The binder covers a patch of its target where a helix lies beside an exposed strand, with polar and charged loops around the rim. The target is a class I SAM-dependent methyltransferase from Eubacteriaceae, possibly just one domain of it. The binder, an 81-residue miniprotein, meets it with its first helix and a short strand.

Target sequence: MNHCQSTKEYFNSIANKWDTMCHHDSEKISAILTLANIKKDSRVLDIATGTGVLIPHLLKTEPTEVKAIDLSELMIAQAQKNHDDNQVRFQVANFYEFDQTGFDFAIAYSAYPHFWDKEGFVRHLAESLNSQGRFMIAHSESKETINGRHSGDQVRKVSASLKDAMTESNYFKAAFDIDILVDTDEMYIISGKKK

Starting binder: MKLETAEDVDEAMRILLNLLKMGPKGVKLKKFPELAKMSKSELIKEAKKVIAIVEKDPSKYTDSQLKQAKVLKAVVKKKEQ

Structure prediction before any mutation:
Amino acid sequence: MNHCQSTKEYFNSIANKWDTMCHHDSEKISAILTLANIKKDSRVLDIATGTGVLIPHLLKTEPTEVKAIDLSELMIAQAQKNHDDNQVRFQVANFYEFDQTGFDFAIAYSAYPHFWDKEGFVRHLAESLNSQGRFMIAHSESKETINGRHSGDQVRKVSASLKDAMTESNYFKAAFDIDILVDTDEMYIISGKKK
Amino acid sequence: MKLETAEDVDEAMRILLNLLKMGPKGVKLKKFPELAKMSKSELIKEAKKVIAIVEKDPSKYTDSQLKQAKVLKAVVKKKEQ
């Protein structure tokens, strides 16, 4: 079973209980998106949207569109139940095969460790974004907490350990000017602007 | 902080709001890196300066930016208590 299929199967298996498993810290998410500085009328890509936890926060930035993708069809089904907004377009997609472009902002929230091919992730990220577009990977928890949660047998097969944000950001520097690094007891963020 | 444009002021407001809510420790910023090194009281002083700049000439700012200044002002008042 390849990494993509293992990742899909894992998240499908937990989709119906995902919202009760996750701690949704609305204040931290709000702070993350304030820092992201998403401009009004942006086209936004929500990578690995899960059940759509970011969507209410993204809509507050007044985008023209939120494209919300996830590898798990059961996650997308739940996200569609949770969110019925005409600005949001859901799609079951493998980001490594995703070929849409023209986005002004792309975010992977609480998902980045599941993208093992870092160079491929960065390439697709850069290709999806317009000139001057911005990306963010973000978590509302420390790298230590995230790495500790991902040490279990099942989830370890579908996740990679996070390095400190400075070191991890090196994967992005060929395509992006990194201008925000947060690596705290409470948050982990790498963000920048397409070169 | 070098606040030459409305965009500079807007970006400073967003950074200050984040740092006042979540703390500056472990944050590295390319723009306005000095803010991440400030104490709570220093951040409050900087936020008041930025709010005053916005309030002096509101016509330079969008409705969203004016709303953000009001949010920042409320946070500053709360943190002073």

Every structure and every effect on binding here is computed rather than measured. Each variant makes one substitution in the running best, initially the starting binder, and only predicted improvements carry forward.

R14S shortens an arginine on the binder's helix that rests against the target's T34 and N37 and hydrogen-bonds to N37. Swap in serine and the design ends up a stronger binder, by prediction. S14 keeps the bond to N37 and adds one to the backbone of T34, while the binder's L17 settles against T34. A smaller residue may let the helices sit more snugly. R14S carries forward.

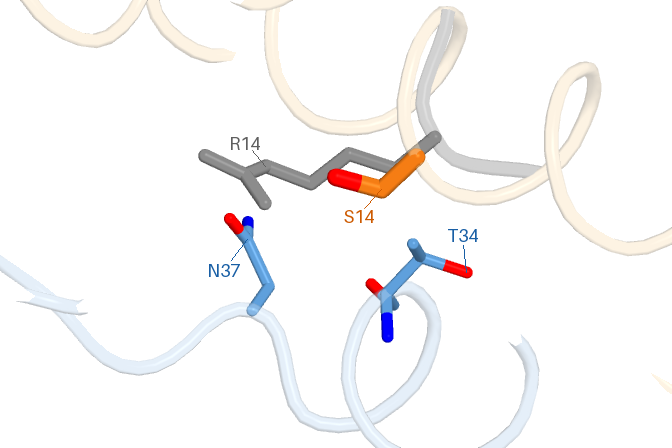
R14S, with the old side chain in gray, the new one in orange and target residues T34 and N37 in blue. In every panel, a dashed line is a polar contact in that particular model; the text goes by what most predictions agree on, which may be fewer bonds.

M22E puts a charge further along that helix, where methionine touches the target's K28, A31 and M187. Against the running best, its predicted binding is far worse. No reliable pose emerges, so there are no new contacts to read, but a carboxylate is probably costly to bury beside alanine and methionine. M22 stays.

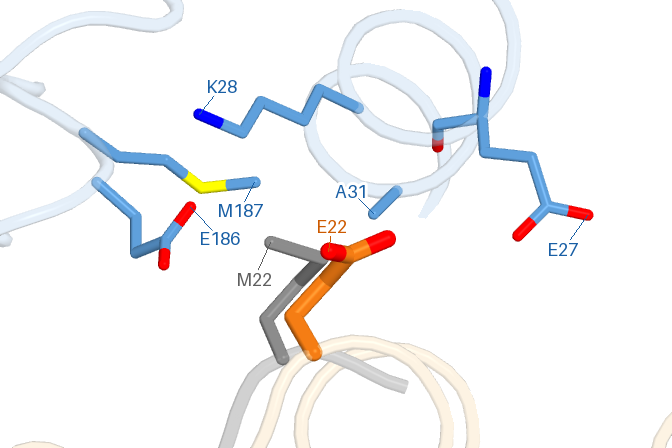
M22E laid onto the earlier design's pose, near target residues K28, A31 and M187.

S14H replaces the serine that hydrogen-bonds to the target's N37 and T34 backbone. Modeling suggests that the binder gains affinity. Histidine gives up the backbone bond but keeps the one to N37 and lies against both residues. Its ring plausibly offers more contact surface while remaining polar. S14H joins the running best.

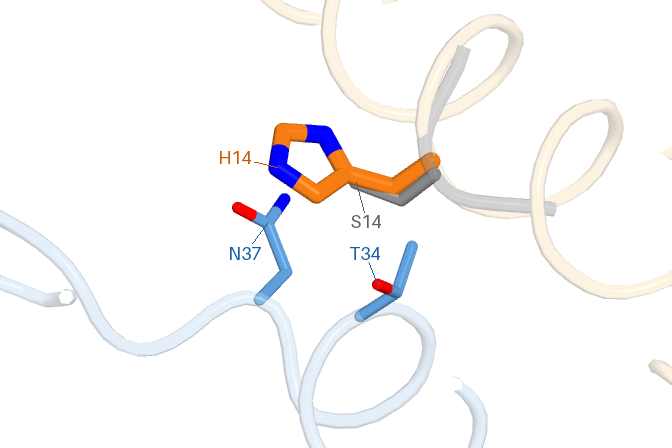
S14H beside target residues T34 and N37.

K30N changes the loop just past the binder's strand, where lysine leans on the target's D179 and pairs with it backbone to backbone. With asparagine, the binder comes out far weaker in the prediction. It cannot be placed on the target with confidence. Lysine's length or positive charge may help hold this loop beside the acidic D179, and K30 is kept.

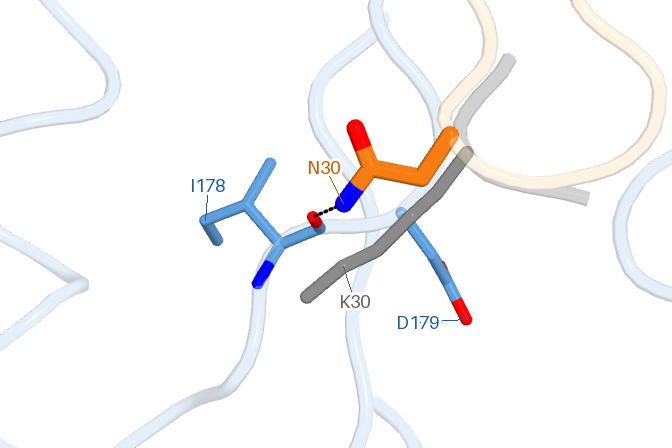
K30N beside target residues I178 and D179.

E7N removes a charge early in the binder's helix, where glutamate forms a salt bridge with the target's K39. Computed binding is judged about equal to that of the running best. Asparagine hydrogen-bonds to K39 instead, which suggests the charge pair is dispensable. With nothing gained, E7 remains.

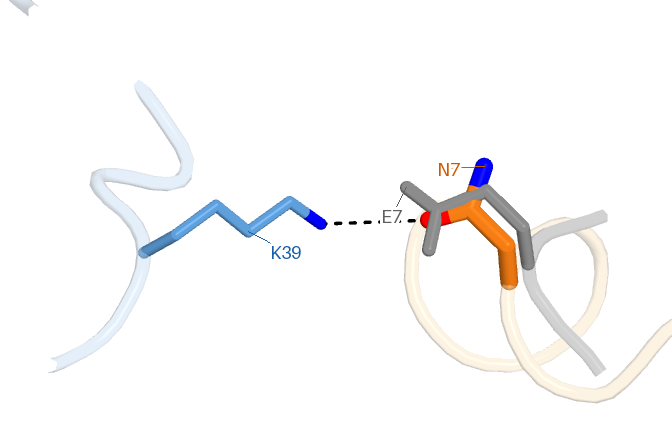
E7N with target residue K39.

K30Y puts an aromatic ring in place of the lysine that lies along the target's D179. The modeled binder loses a great deal of affinity. Tyrosine touches the target's I178 and D179, but the backbone bond to D179 is gone, as is the contact between the binder's L29 and the target's I180. Accommodating the ring may pull this segment out of line, and the substitution is dropped.

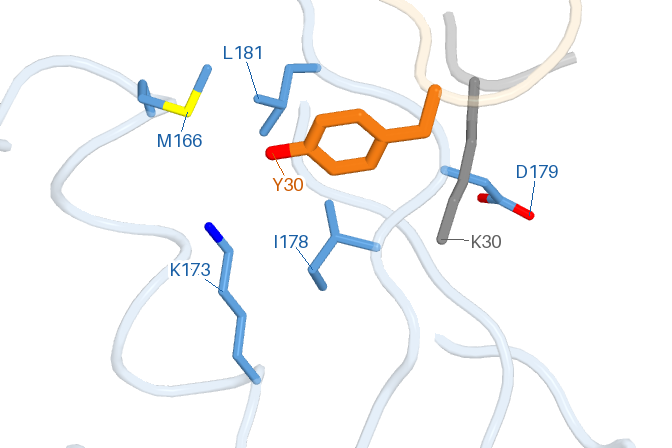
K30Y among target residues including I178, D179 and L181.

L17E places an acid on the binder's helix where leucine rests against the target's T34. Make this swap and the binder is expected to hold on more tightly. Glutamate preserves the contact and adds a hydrogen bond to T34. Threonine carries both a methyl and a hydroxyl, so a partner with a hydrocarbon stem and a polar tip likely suits it. L17E carries forward.

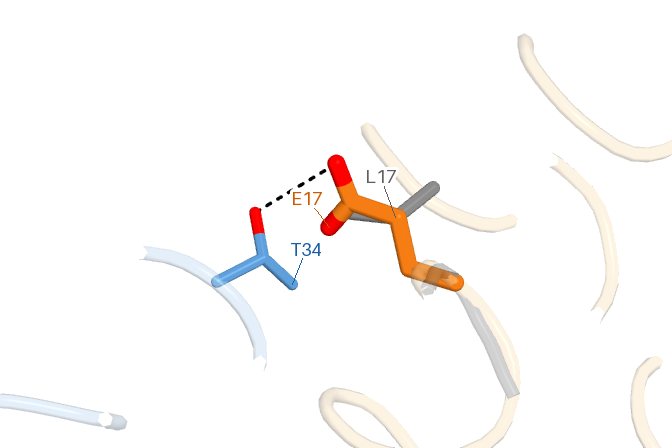
L17E with target residue T34.

N18Q lengthens an asparagine on the binder's helix that hydrogen-bonds to the backbone of the target's A31 and touches its L35. Set against the running best, the variant is predicted to bind far worse. Glutamine contacts both residues but loses the hydrogen bond. The extra carbon probably leaves the amide without a partner in nonpolar surroundings, and the variant is set aside.

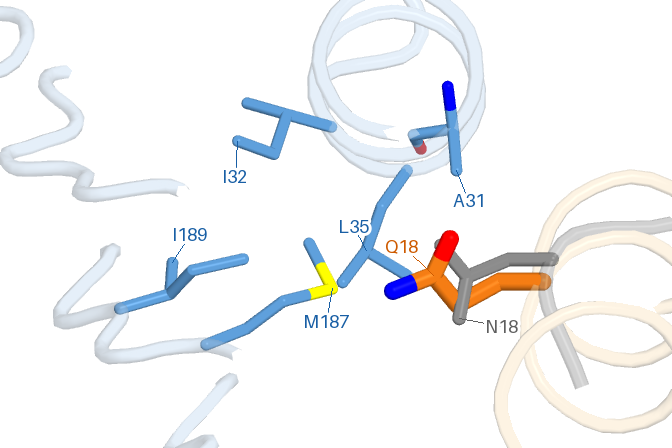
N18Q among target residues including A31, L35 and M187.

K28V alters the binder's strand, at a lysine that touches the target's M166 and pairs with the backbone of its L181. Modeling indicates that affinity is roughly retained. Valine loses M166 but keeps the backbone bond, so the main chain seems to matter most here. The running best is unchanged.

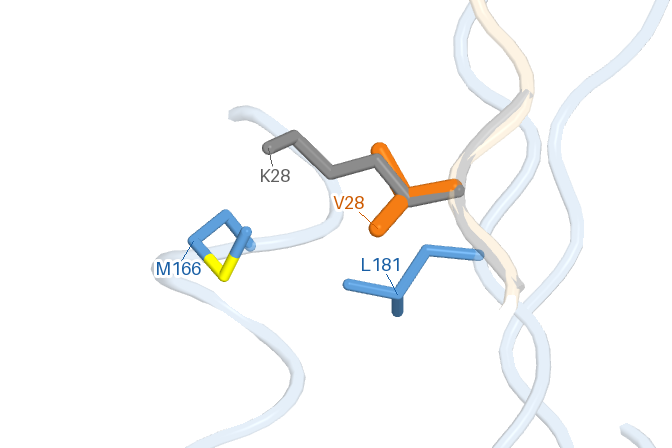
K28V with target residues M166 and L181.

K30T brings a short, branched side chain to the loop position where lysine meets the target's D179. Put threonine there and the result is a weaker predicted binder. Both the backbone bond and the contact with D179 survive, so the contacts do not explain the drop. Losing a positive charge near the target's D177 and D179 is one possibility. Lysine stays.

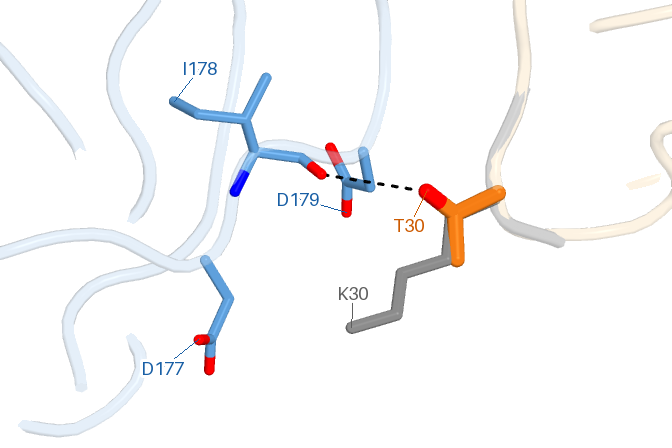
K30T beside target residues D177, I178 and D179.

D10H replaces an aspartate on the binder's helix that forms a salt bridge with the target's K39 and a hydrogen bond with its N37. The variant's computed binding falls far below the running best. Histidine keeps the bond to N37, and the binder's H14 gains one to the target's T34 backbone, but the salt bridge disappears. That charge pair appears to matter more than the one at position 7, and D10 is retained.

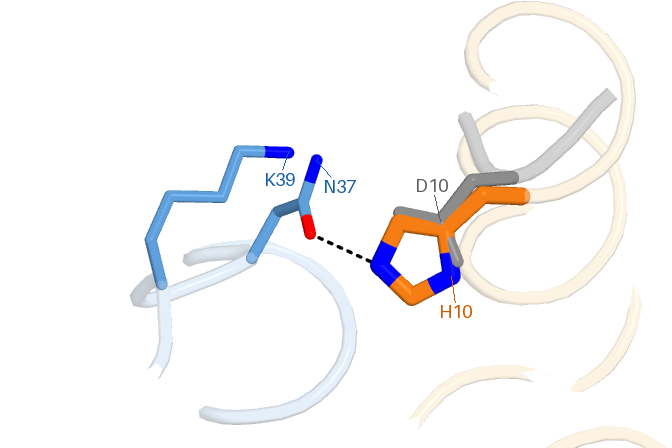
D10H with target residues N37 and K39.

H14M trades the histidine, which lies against the target's T34 and N37 and hydrogen-bonds to N37, for a flexible nonpolar chain. In the model, affinity drops sharply. Methionine touches T34 and makes a backbone hydrogen bond with it, but lets go of N37. The binder's D10 also loses its bond to N37, and its E17 the bond to T34, so histidine may support a small polar network. H14 stays.

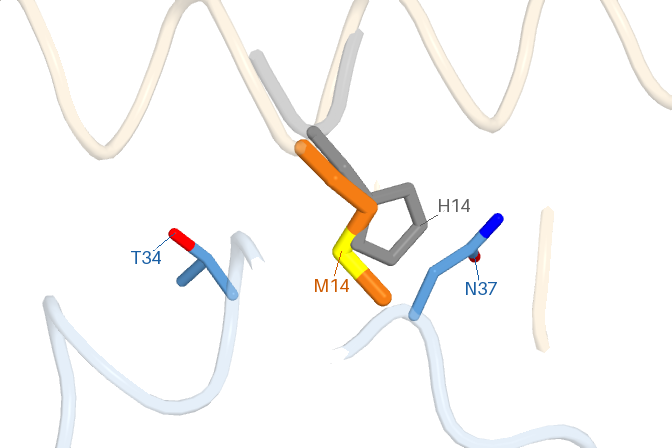
H14M beside target residues T34 and N37.

M22H introduces a polar ring where the binder's methionine nestles against the target's K28, A31 and M187. Swap it in and the binder ends up far weaker, as modeled. Histidine still reaches A31 and M187 but not K28, and the binder's E17 loses its hydrogen bond to the target's T34. As with glutamate, a polar group seems a poor replacement for pliable, greasy methionine, which is kept.

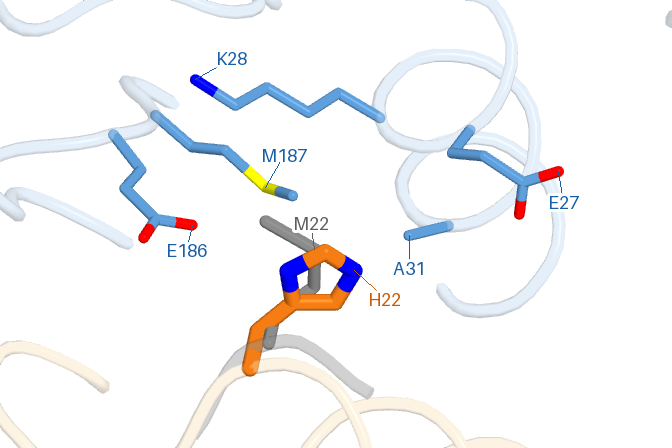
M22H among target residues including K28, A31 and M187.

H14Q offers an amide in place of the ring that contacts the target's T34 and N37. Compared with the running best, predicted binding is much worse. Glutamine's own contacts do not explain this: it touches both residues, bonds to N37 and adds a backbone bond with T34, while the binder's E11 also picks up N37. As with methionine, however, the binder's D10 and E17 lose their hydrogen bonds to N37 and T34, which may be the real cost. Histidine remains.

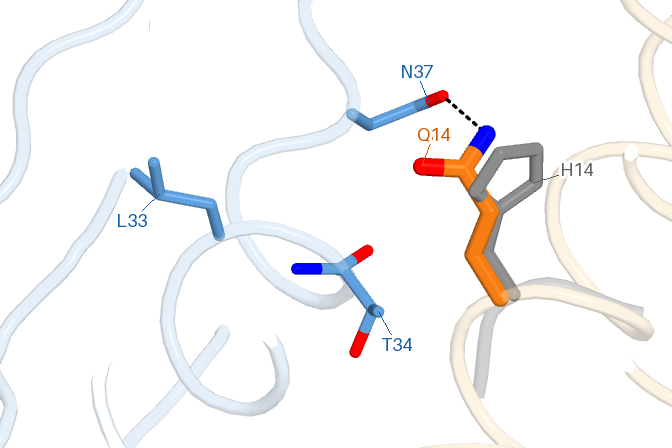
H14Q beside target residues L33, T34 and N37.

L29R puts a long, charged side chain on the binder's strand, where leucine sits against the target's I180. Modeling points to a large loss of affinity. No dependable bound arrangement is found. Arginine presumably spoils a hydrophobic contact that helps hold the two strands together, and L29 is kept.

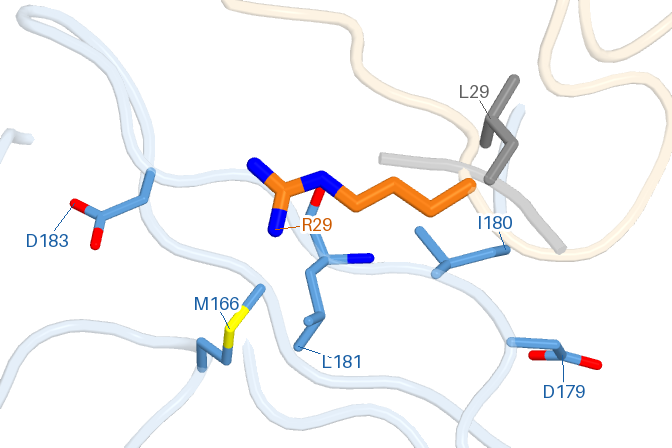
L29R laid onto the earlier design's pose, near target residues D179, I180 and L181.

K30L substitutes a purely hydrocarbon side chain for the lysine beside the target's D179. With leucine in place, the binder is expected to be far weaker. The backbone bond and the contact with D179 both persist, leaving no visible cause. Asparagine, tyrosine, threonine and leucine all lack lysine's charge, so attraction to this acidic stretch is a reasonable guess. K30 stays.

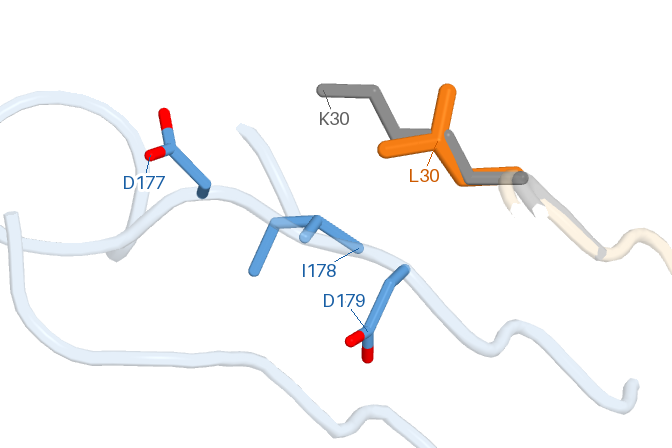
K30L beside target residues D177, I178 and D179.

N18F sets a large nonpolar ring where asparagine bonds to the backbone of the target's A31 and touches its L35. Against the running best, computed binding is judged far better. Phenylalanine gives up the hydrogen bond but contacts the target's A31, L35, V182 and M187. It appears to fill a hydrophobic pocket, repaying the lost bond in a way glutamine could not. N18F carries forward.

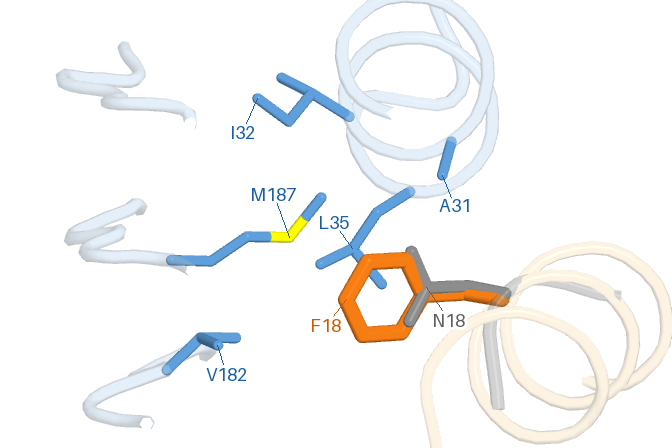
N18F among target residues A31, I32, L35, V182 and M187.

E7Q turns the glutamate paired with the target's K39 into a neutral amide of similar size. Modeling suggests that the binder keeps about the same affinity. Glutamine makes no lasting contact with the target, again implying that position 7 contributes little, perhaps because the binder's D10 already engages K39. The substitution is not kept.

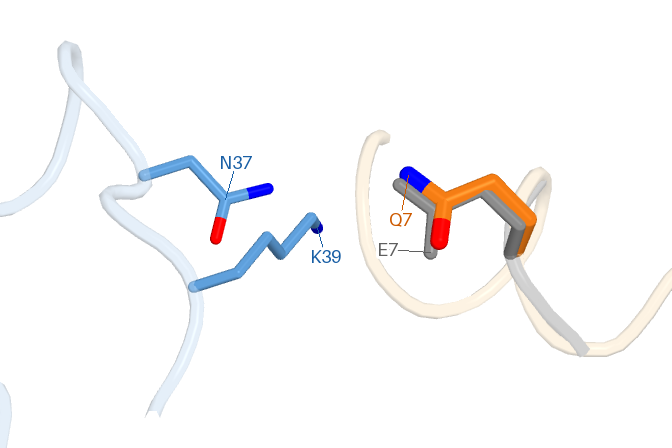
E7Q with target residues N37 and K39.

The best design overall carries R14H (by way of serine), L17E and N18F. It is predicted to bind far better than the starting binder, and its interface is modeled with confidence.

Final binder: MKLETAEDVDEAMHILEFLLKMGPKGVKLKKFPELAKMSKSELIKEAKKVIAIVEKDPSKYTDSQLKQAKVLKAVVKKKEQ

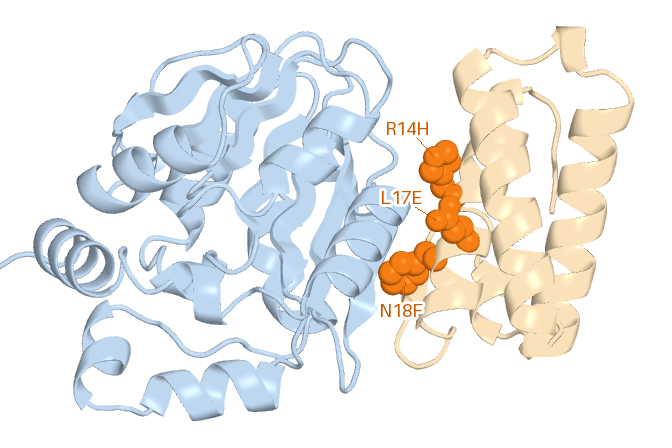
The final complex, with the target in pale blue, the binder in pale orange and the side chains that differ from the start as orange spheres.

On this target, the predictions favor a binder helix with a hydrophobic anchor next to a polar stretch. The anchor is phenylalanine at position 18, reaching the target's A31, L35, V182 and M187, with methionine at 22 alongside; the polar residues tried at either position fare much worse. In the polar stretch, histidine at 14 and glutamate at 17 engage the target's T34 and N37 between them, and aspartate at 10 pairs with its K39. Position 7 tolerates neutral amides.

Along the binder's strand and its flanking loops, the predictions favor backbone pairing from positions 26, 28 and 30 to the target's D183, L181 and D179. Position 28 accepts lysine or valine, while 29 does best with nonpolar leucine and 30 with positively charged lysine. The changes to avoid are putting charge into the hydrophobic contacts at 22 or 29, removing it from 10 or 30, and replacing histidine 14 with a residue that costs its neighbors their hydrogen bonds.